Substitutions in a nanobody against a DUF424 family protein

The target is a DUF424 family protein from Candidatus Aenigmatarchaeota archaeon.

Target sequence: MRAQQPNPSDPKKFWCKVYQTKHEVVAAICDEDVLGRTLEDEKFKLTVNRSFYGGLLIGERVALKIMQKVTIGNLMGEHIVEVALRGGFITRENLIFIDGVPHAQFAKLNQR

Starting nanobody, numbered sequentially along the chain: EVQLVESGGGLVQAGGSLRLSCVASGIRLLLNLLAWYRQPPGNERDWVATILFGNTNYADSVKGRFTVSRDNAKNTLYLQMNSLEPEDTATYYCWDRNSGIWGQGTLVTVSS

This is the structural model for those sequences.
Amino acid sequence: MRAQQPNPSDPKKFWCKVYQTKHEVVAAICDEDVLGRTLEDEKFKLTVNRSFYGGLLIGERVALKIMQKVTIGNLMGEHIVEVALRGGFITRENLIFIDGVPHAQFAKLNQR
Amino acid sequence: EVQLVESGGGLVQAGGSLRLSCVASGIRLLLNLLAWYRQPPGNERDWVATILFGNTNYADSVKGRFTVSRDNAKNTLYLQMNSLEPEDTATYYCWDRNSGIWGQGTLVTVSS
Repeated sequence: MRAQQPNPSDPKKFWCKVYQTKHEVVAAICDEDVLGRTLEDEKFKLTVNRSFYGGLLIGERVALKIMQKVTIGNLMGEHIVEVALRGGFITRENLIFIDGVPHAQFAKLNQR
Repeated sequence: EVQLVESGGGLVQAGGSLRLSCVASGIRLLLNLLAWYRQPPGNERDWVATILFGNTNYADSVKGRFTVSRDNAKNTLYLQMNSLEPEDTATYYCWDRNSGIWGQGTLVTVSS
């Protein structure tokens, strides 16, 4: 008979939508709880649009695999930004904050 | 050197349309958080619109009349302004939040 298991930690989840353009493969990834929020910074606002980010709900391991494969990443939220920092896709100098929510992007420089 | 250069301003009758351009050099605009602002004569600079790749947001005063867009091949940000009103008279500026750079501005005058 199986023993009583400890409750697992709630893993962080992310919304992810992937776009194929003529020249790039773009992943738009945001934290689960950031989708649909309107972020206001002093003089402007930005809605984290479901049409742009609202694809599949994925875990950290899948998010890392996607960031490895795409040419451009557009990342919105504290948790996905931390995943990308740990994975070496972005640096802290490239973060910007919108209403206290970090945003980062990366574009991979291919061999020319 | 990084520059943003606006163009397309001019004199237009109320109800008319104009398309503003903001051409970037020294940086790529592709995934940057970009915005249009305007400064009416004798007033402070006001936010008009924001674009972050596929995310767009507009000030209430311009919703339904103005459309922000981007042409990545030309490294150019656009503002399509329709149904112009005298209250839209202003110097229009583009802004790249990622670099912090402003353009020099282009004057739009809407006459009755």

All structures and changes in binding described here are predictions, not measurements.

Mutant 1. L30Y replaces a CDR1 leucine that rests against the target's I72. Predicted affinity is about the same. The tyrosine also rests on I72, while small contacts elsewhere come and go, so the position appears to tolerate a ring without profiting from it. The starting design remains the parent sequence.

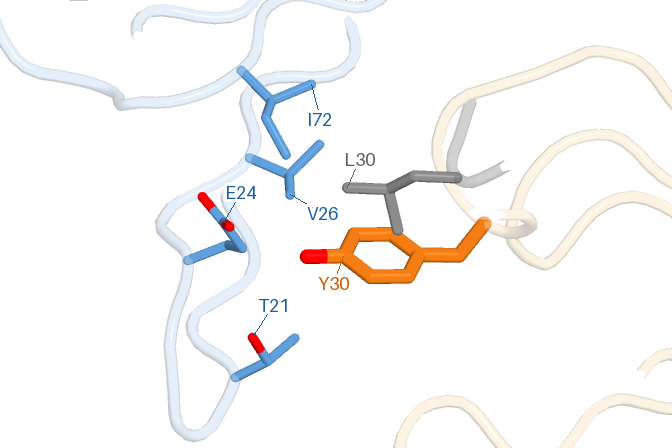
L30Y near the target's T21, E24, V26 and I72, with the old side chain gray, the new one orange and target residues blue. Only one of the repeated predictions is pictured each time, with dashes for its possible hydrogen bonds; the discussion ignores those that don't recur across predictions.

Mutant 2. W95L shrinks a CDR3 tryptophan that lies against the target's F44. The modelled interaction is essentially unchanged. The leucine has no lasting contact with the target, which suggests that the tryptophan contributes little, perhaps because other binder residues also cover F44. The substitution is not kept.

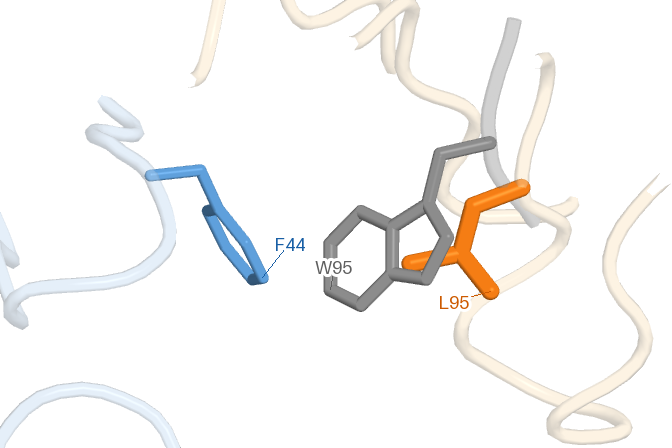
W95L beside the target's F44.

Mutant 3. T56Y changes a CDR2 residue that grazes the target's N49, and R97Q replaces a CDR3 arginine. That arginine forms a salt bridge with the target's D41, lies against F44 and I96, and hydrogen bonds to the backbone of F97. The mutant underperforms in silico and is dropped. It has no reliable modelled pose. Losing the salt bridge is a plausible cause, although the tyrosine could also be responsible.

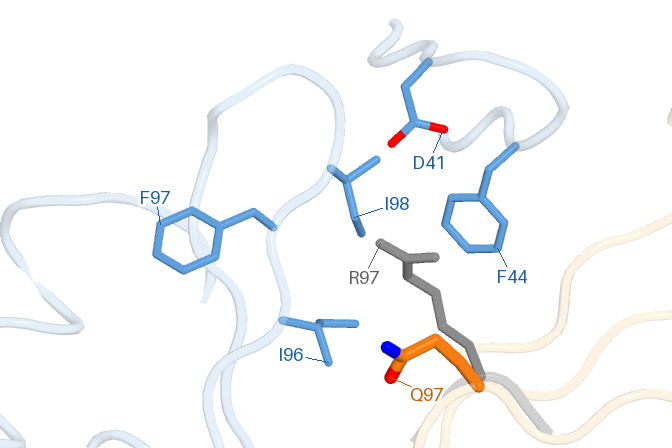
R97Q among the target's D41, F44, I96, F97 and I98.

Mutant 4. L31D and N32H alter neighbors in CDR1. The leucine touches the target's I72 and Q105, and both binder residues hydrogen bond to Q105, the leucine through its backbone. Predicted affinity holds level. Both new residues bond to Q105 through their backbones, and position 31 lets go of I72. Backbone bonds need no particular side chain, which may explain the tolerance. The parent sequence stays.

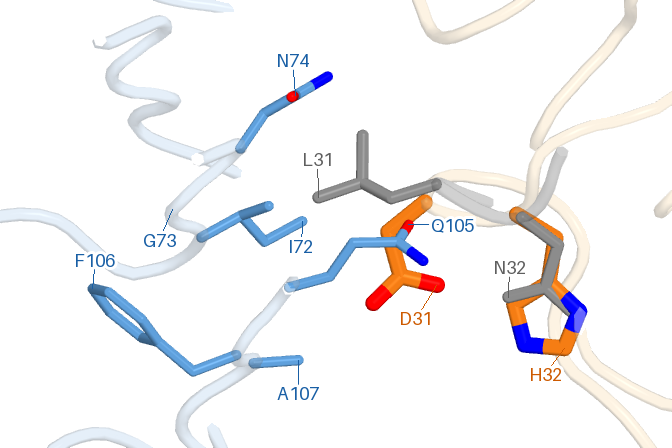
L31D and N32H near the target's I72, N74 and Q105.

Mutant 5. G54E and N57F both fall in CDR2. The glycine only brushes the target's F52, whereas the asparagine lies along K45 and L46 and hydrogen bonds to the side chain and backbone of T47. The pair is computed to be strongly unfavorable and is discarded. No dependable pose emerges. Phenylalanine cannot make the asparagine's side-chain hydrogen bonds, and glutamate would put a charge near an aromatic ring, so either could be at fault.

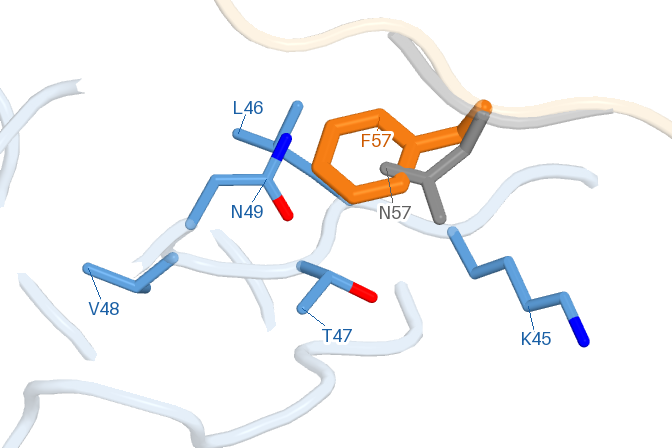
N57F, laid onto the parent's pose, beside the target's K45 through N49.

Mutant 6. N55F replaces a CDR2 asparagine that hydrogen bonds to the target's N49, at both side chain and backbone, and touches F52. It comes with N98V in CDR3, where the asparagine just reaches the target's I96 and Q105. Predicted affinity is lower, and neither substitution is kept. The pose is uncertain. The loss of polar bonding to the N49 loop is a reasonable suspect, but the two effects cannot be separated.

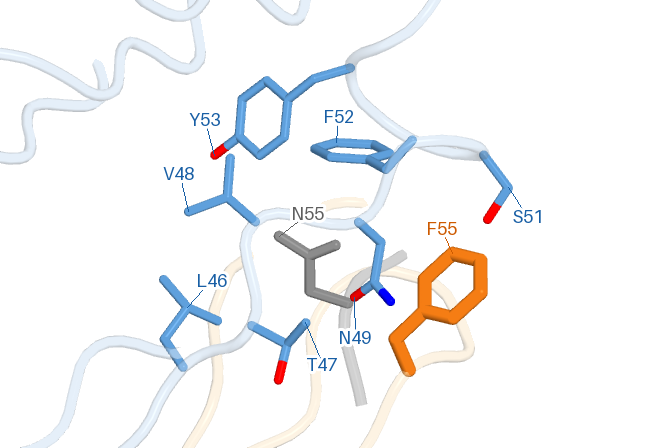
N55F near the target's T47, N49, F52 and Y53.

Mutant 7. R97L, on its own, swaps the CDR3 arginine that pairs with the target's D41 for a hydrophobic residue. The modelled interaction gets weaker, and the binder cannot be placed with confidence. Leucine might still cover the target's F44 and I96, but it offers neither a charge nor a side-chain hydrogen bond. Together with mutant 3, this suggests that the position needs arginine's reach and positive charge, and R97 stays.

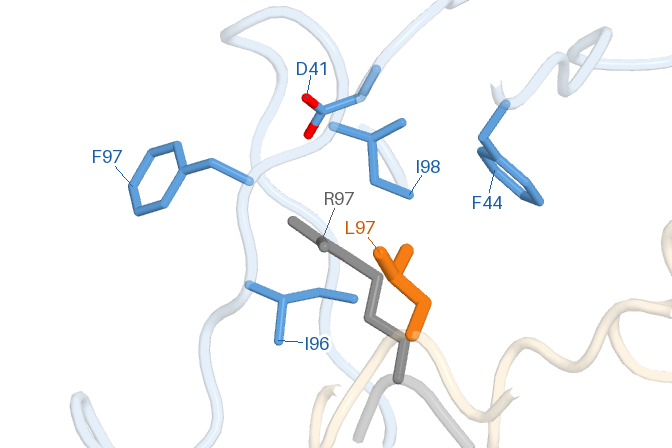
R97L among the target's D41, F44, I96, F97 and I98.

Mutant 8. L33I alters a CDR1 leucine that contacts the target's F44, I96 and I98, while G54F adds a ring to the CDR2 glycine near the target's F52. This mutant outperforms the parent sequence in silico by a wide margin. The isoleucine sits against the target's F44 and H103, and the phenylalanine against Y19 and F52. The binder's R28 also gains a salt bridge with the target's E24. Filling the space beside two aromatic residues probably helps, though the isoleucine may share the credit. This becomes the parent sequence.

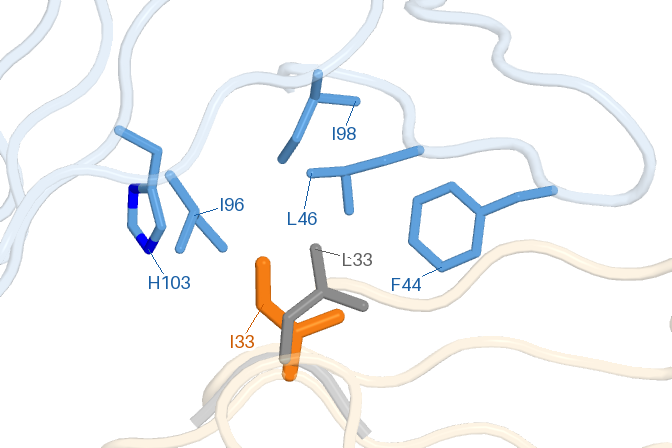
L33I near the target's F44, L46, I96, I98 and H103.

Mutant 9. I33L restores leucine at the CDR1 position touching the target's F44 and H103, and N98F enlarges the CDR3 residue that skims I96 and Q105. Predicted affinity is much lower. The leucine keeps only F44, the phenylalanine settles on I96 and H103, and the binder's T50 loses contact with F44. The new ring may disturb the fit around F44, or isoleucine's shape may matter in itself. Both substitutions are dropped.

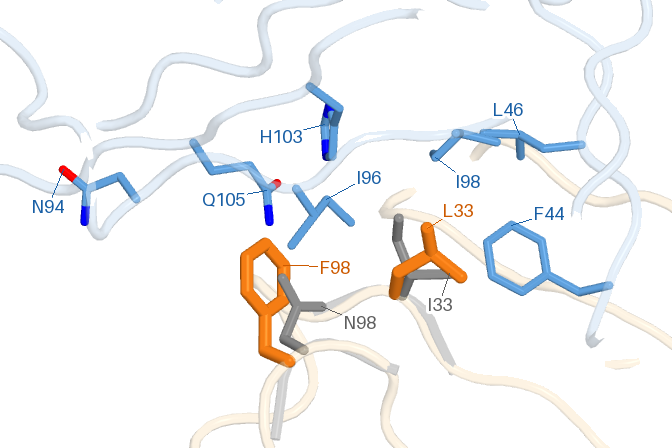
I33L and N98F near the target's F44, I96, H103 and Q105.

Mutant 10. F54Y adds a hydroxyl to the CDR2 ring that lies against the target's Y19 and F52. The substitution is computed to be favorable and enters the parent sequence. The tyrosine has no persistent target contact in this model, so its own contacts do not explain the gain. Elsewhere, the binder's L52 reaches the target's Y53 and its N98 bonds to H103, while its L31 leaves I72 and its N55 loses a bond to N49.

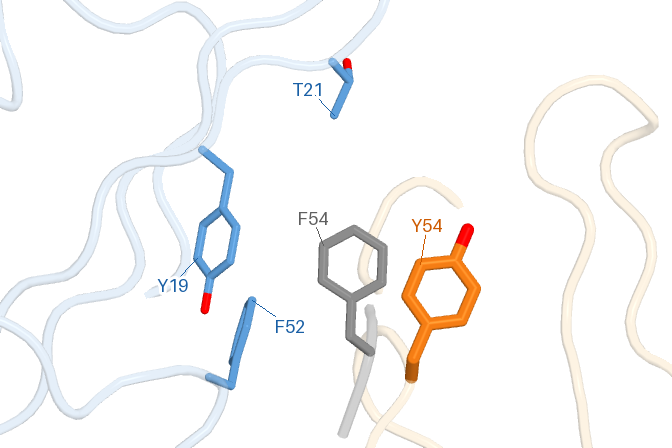
F54Y near the target's Y19, T21 and F52.

Mutant 11. L31D replaces the CDR1 leucine, which now touches the target's V26 and bonds through its backbone to N74 and Q105. T56I changes a CDR2 threonine with no stable target contact. The modelled interaction gets much stronger, and both substitutions are carried forward. The aspartate hydrogen bonds to the target's Q105, and the isoleucine's backbone to N49. The binder's framework also engages the target's K43, through a salt bridge from E44 and hydrogen bonds from Y37 and R45, while the binder's R28 and N32 lose their links to E24 and Q105. These distant changes suggest that the whole nanobody settles differently. Neither substitution can be credited alone, and L31D brought no gain alongside N32H in mutant 4.

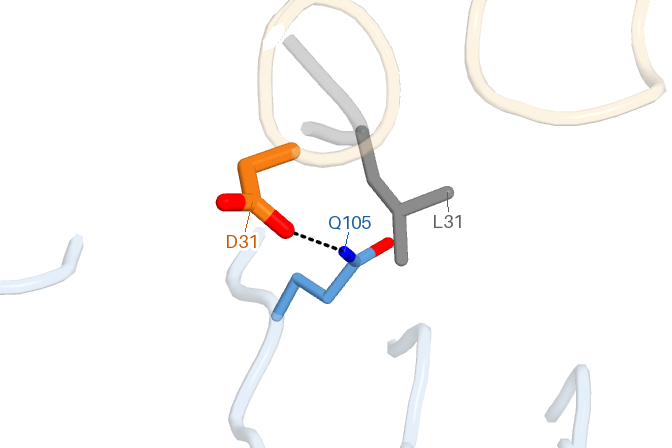
L31D beside the target's Q105, with the old binder laid onto the new pose.

Mutant 12. Y54G removes the CDR2 tyrosine side chain, which in the current parent sequence lies against the target's Y19 and F52. Predicted affinity is far lower. The glycine scarcely reaches F52, and the binder's A35 loses contact with the target's F44. This single substitution isolates the value of the side chain, which probably comes from covering that aromatic patch. Y54 stays.

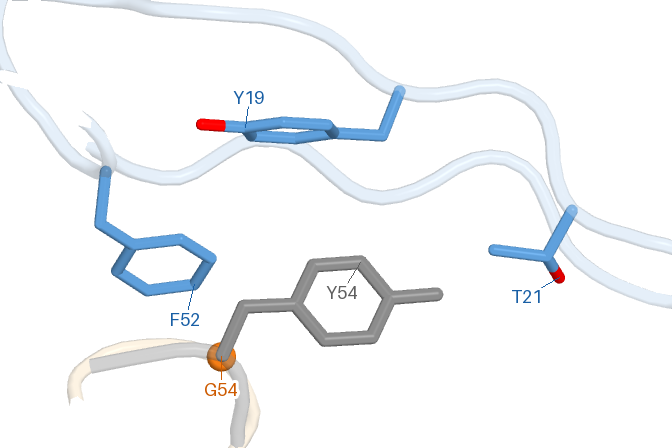
Y54G near the target's Y19, T21 and F52.

Mutant 13. L30I and L52I each turn a leucine into its isomer. The first, in CDR1, now only grazes the target's Q105, and the second, in CDR2, rests on L46 and H103. The mutant underperforms badly in silico and is set aside. The binder's I52 keeps both partners and its I30 gains a backbone bond to Q105, but its A35 and Y54 lose the target's F44 and Y19, respectively. Branching closer to the backbone may shift the loops, though the contacts do not show which substitution is responsible.

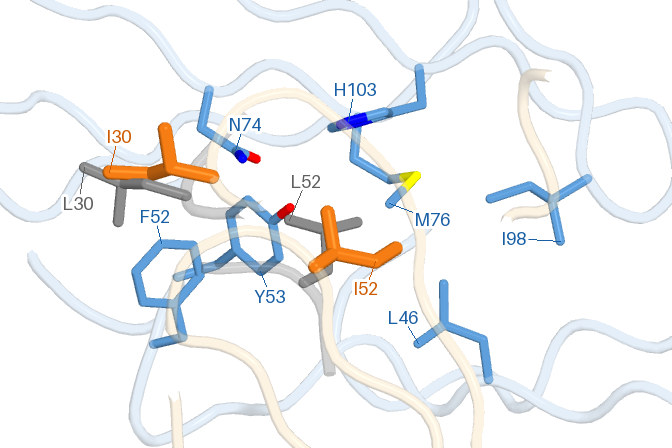
L52I and L30I with the target's L46, F52, Y53, N74, M76, I98 and H103.

Mutant 14. I33H puts a polar ring in place of the CDR1 isoleucine that contacts the target's F44 and H103. It is computed to be highly unfavorable, and no trustworthy pose is found. Histidine probably suits this largely hydrophobic site poorly in both shape and polarity. The parent sequence keeps I33.

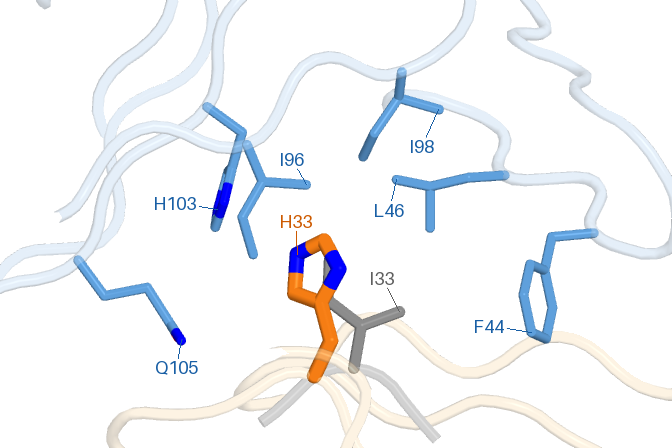
I33H near the target's F44, L46, I96, I98, H103 and Q105.

Mutant 15. T50W enlarges a CDR2 threonine that fits against the target's F44 and L46 and hydrogen bonds to the backbone of K45. The modelled interaction gets far weaker, leaving the pose unresolved. Tryptophan is probably too large to sit so close to the target's strand, and it lacks threonine's hydroxyl. T50 is retained.

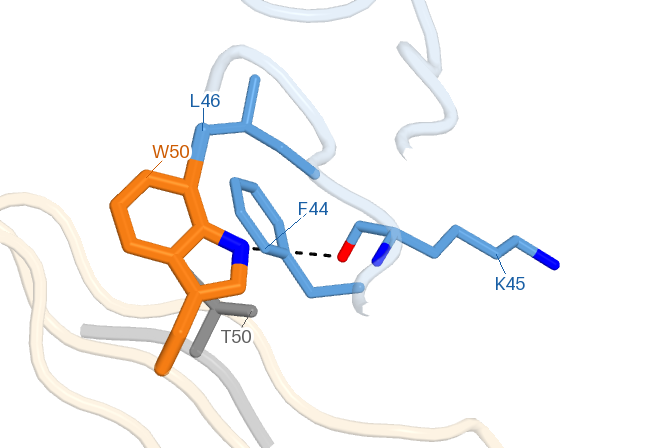
T50W beside the target's F44, K45 and L46.

Mutant 16. N57F, this time alone, replaces the CDR2 asparagine that touches the target's L46 and T47 and hydrogen bonds to N49 and the T47 backbone. Predicted affinity is much lower, with no convincing pose. The likely reason is that a bulky, nonpolar ring cannot pair with these polar groups, which could also account for mutant 5. N57 stays.

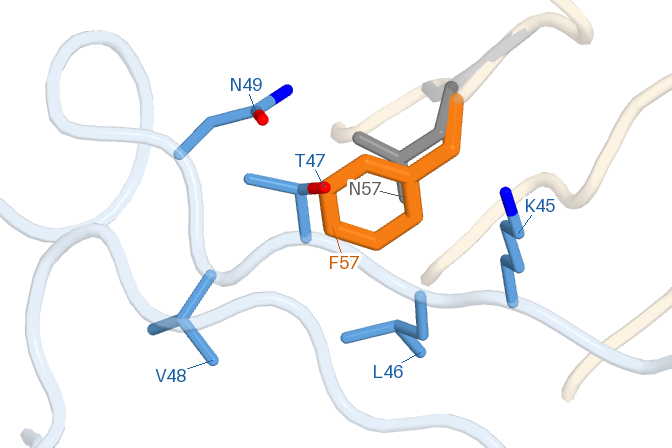
N57F, laid onto the parent's pose, along the target's strand and loop from K45 to N49.

The best design is mutant 11, which carries L31D, L33I, G54Y and T56I relative to the start. Its predicted affinity is much higher than the starting nanobody's, and its interface is modelled with confidence.

Final sequence: EVQLVESGGGLVQAGGSLRLSCVASGIRLLDNILAWYRQPPGNERDWVATILFYNINYADSVKGRFTVSRDNAKNTLYLQMNSLEPEDTATYYCWDRNSGIWGQGTLVTVSS

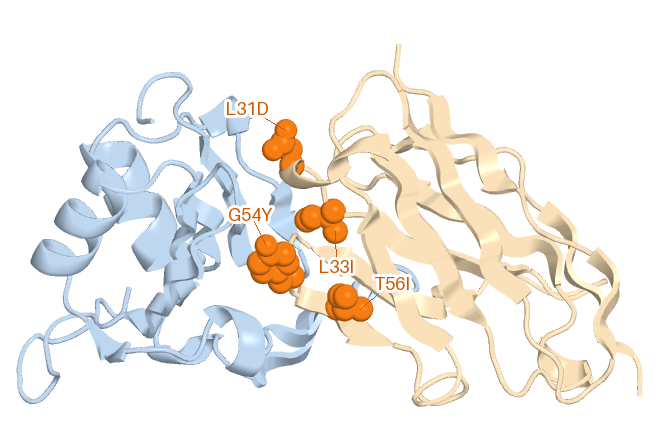
The final complex, with the target pale blue, the binder pale orange and the side chains that differ from the start as orange spheres.

Against this target, the predictions favor close hydrophobic packing around F44, L46 and H103, supplied by the binder's I33, T50 and L52. They also favor an aromatic residue at binder position 54, with tyrosine ahead of phenylalanine, beside the target's Y19 and F52. The target's stretch from K45 to N49 appears to want small hydrogen-bonding side chains: threonine at binder position 50, asparagine at 57 and, less certainly, asparagine at 55. The binder's R97 supplies a positive charge for the target's D41, and its acidic framework residues E44 and D46 pair with the target's K43. D31 and I56 are favored as a pair, while positions 30 and 95 tolerated tyrosine and leucine, respectively, in the starting design.

The predictions argue against large rings at binder positions 50 and 57, histidine at 33, glycine at 54 and loss of the charge at 97. Hydrophobic replacements at 98 and isoleucines at 30 and 52 also call for caution, although they were tested only in pairs of substitutions.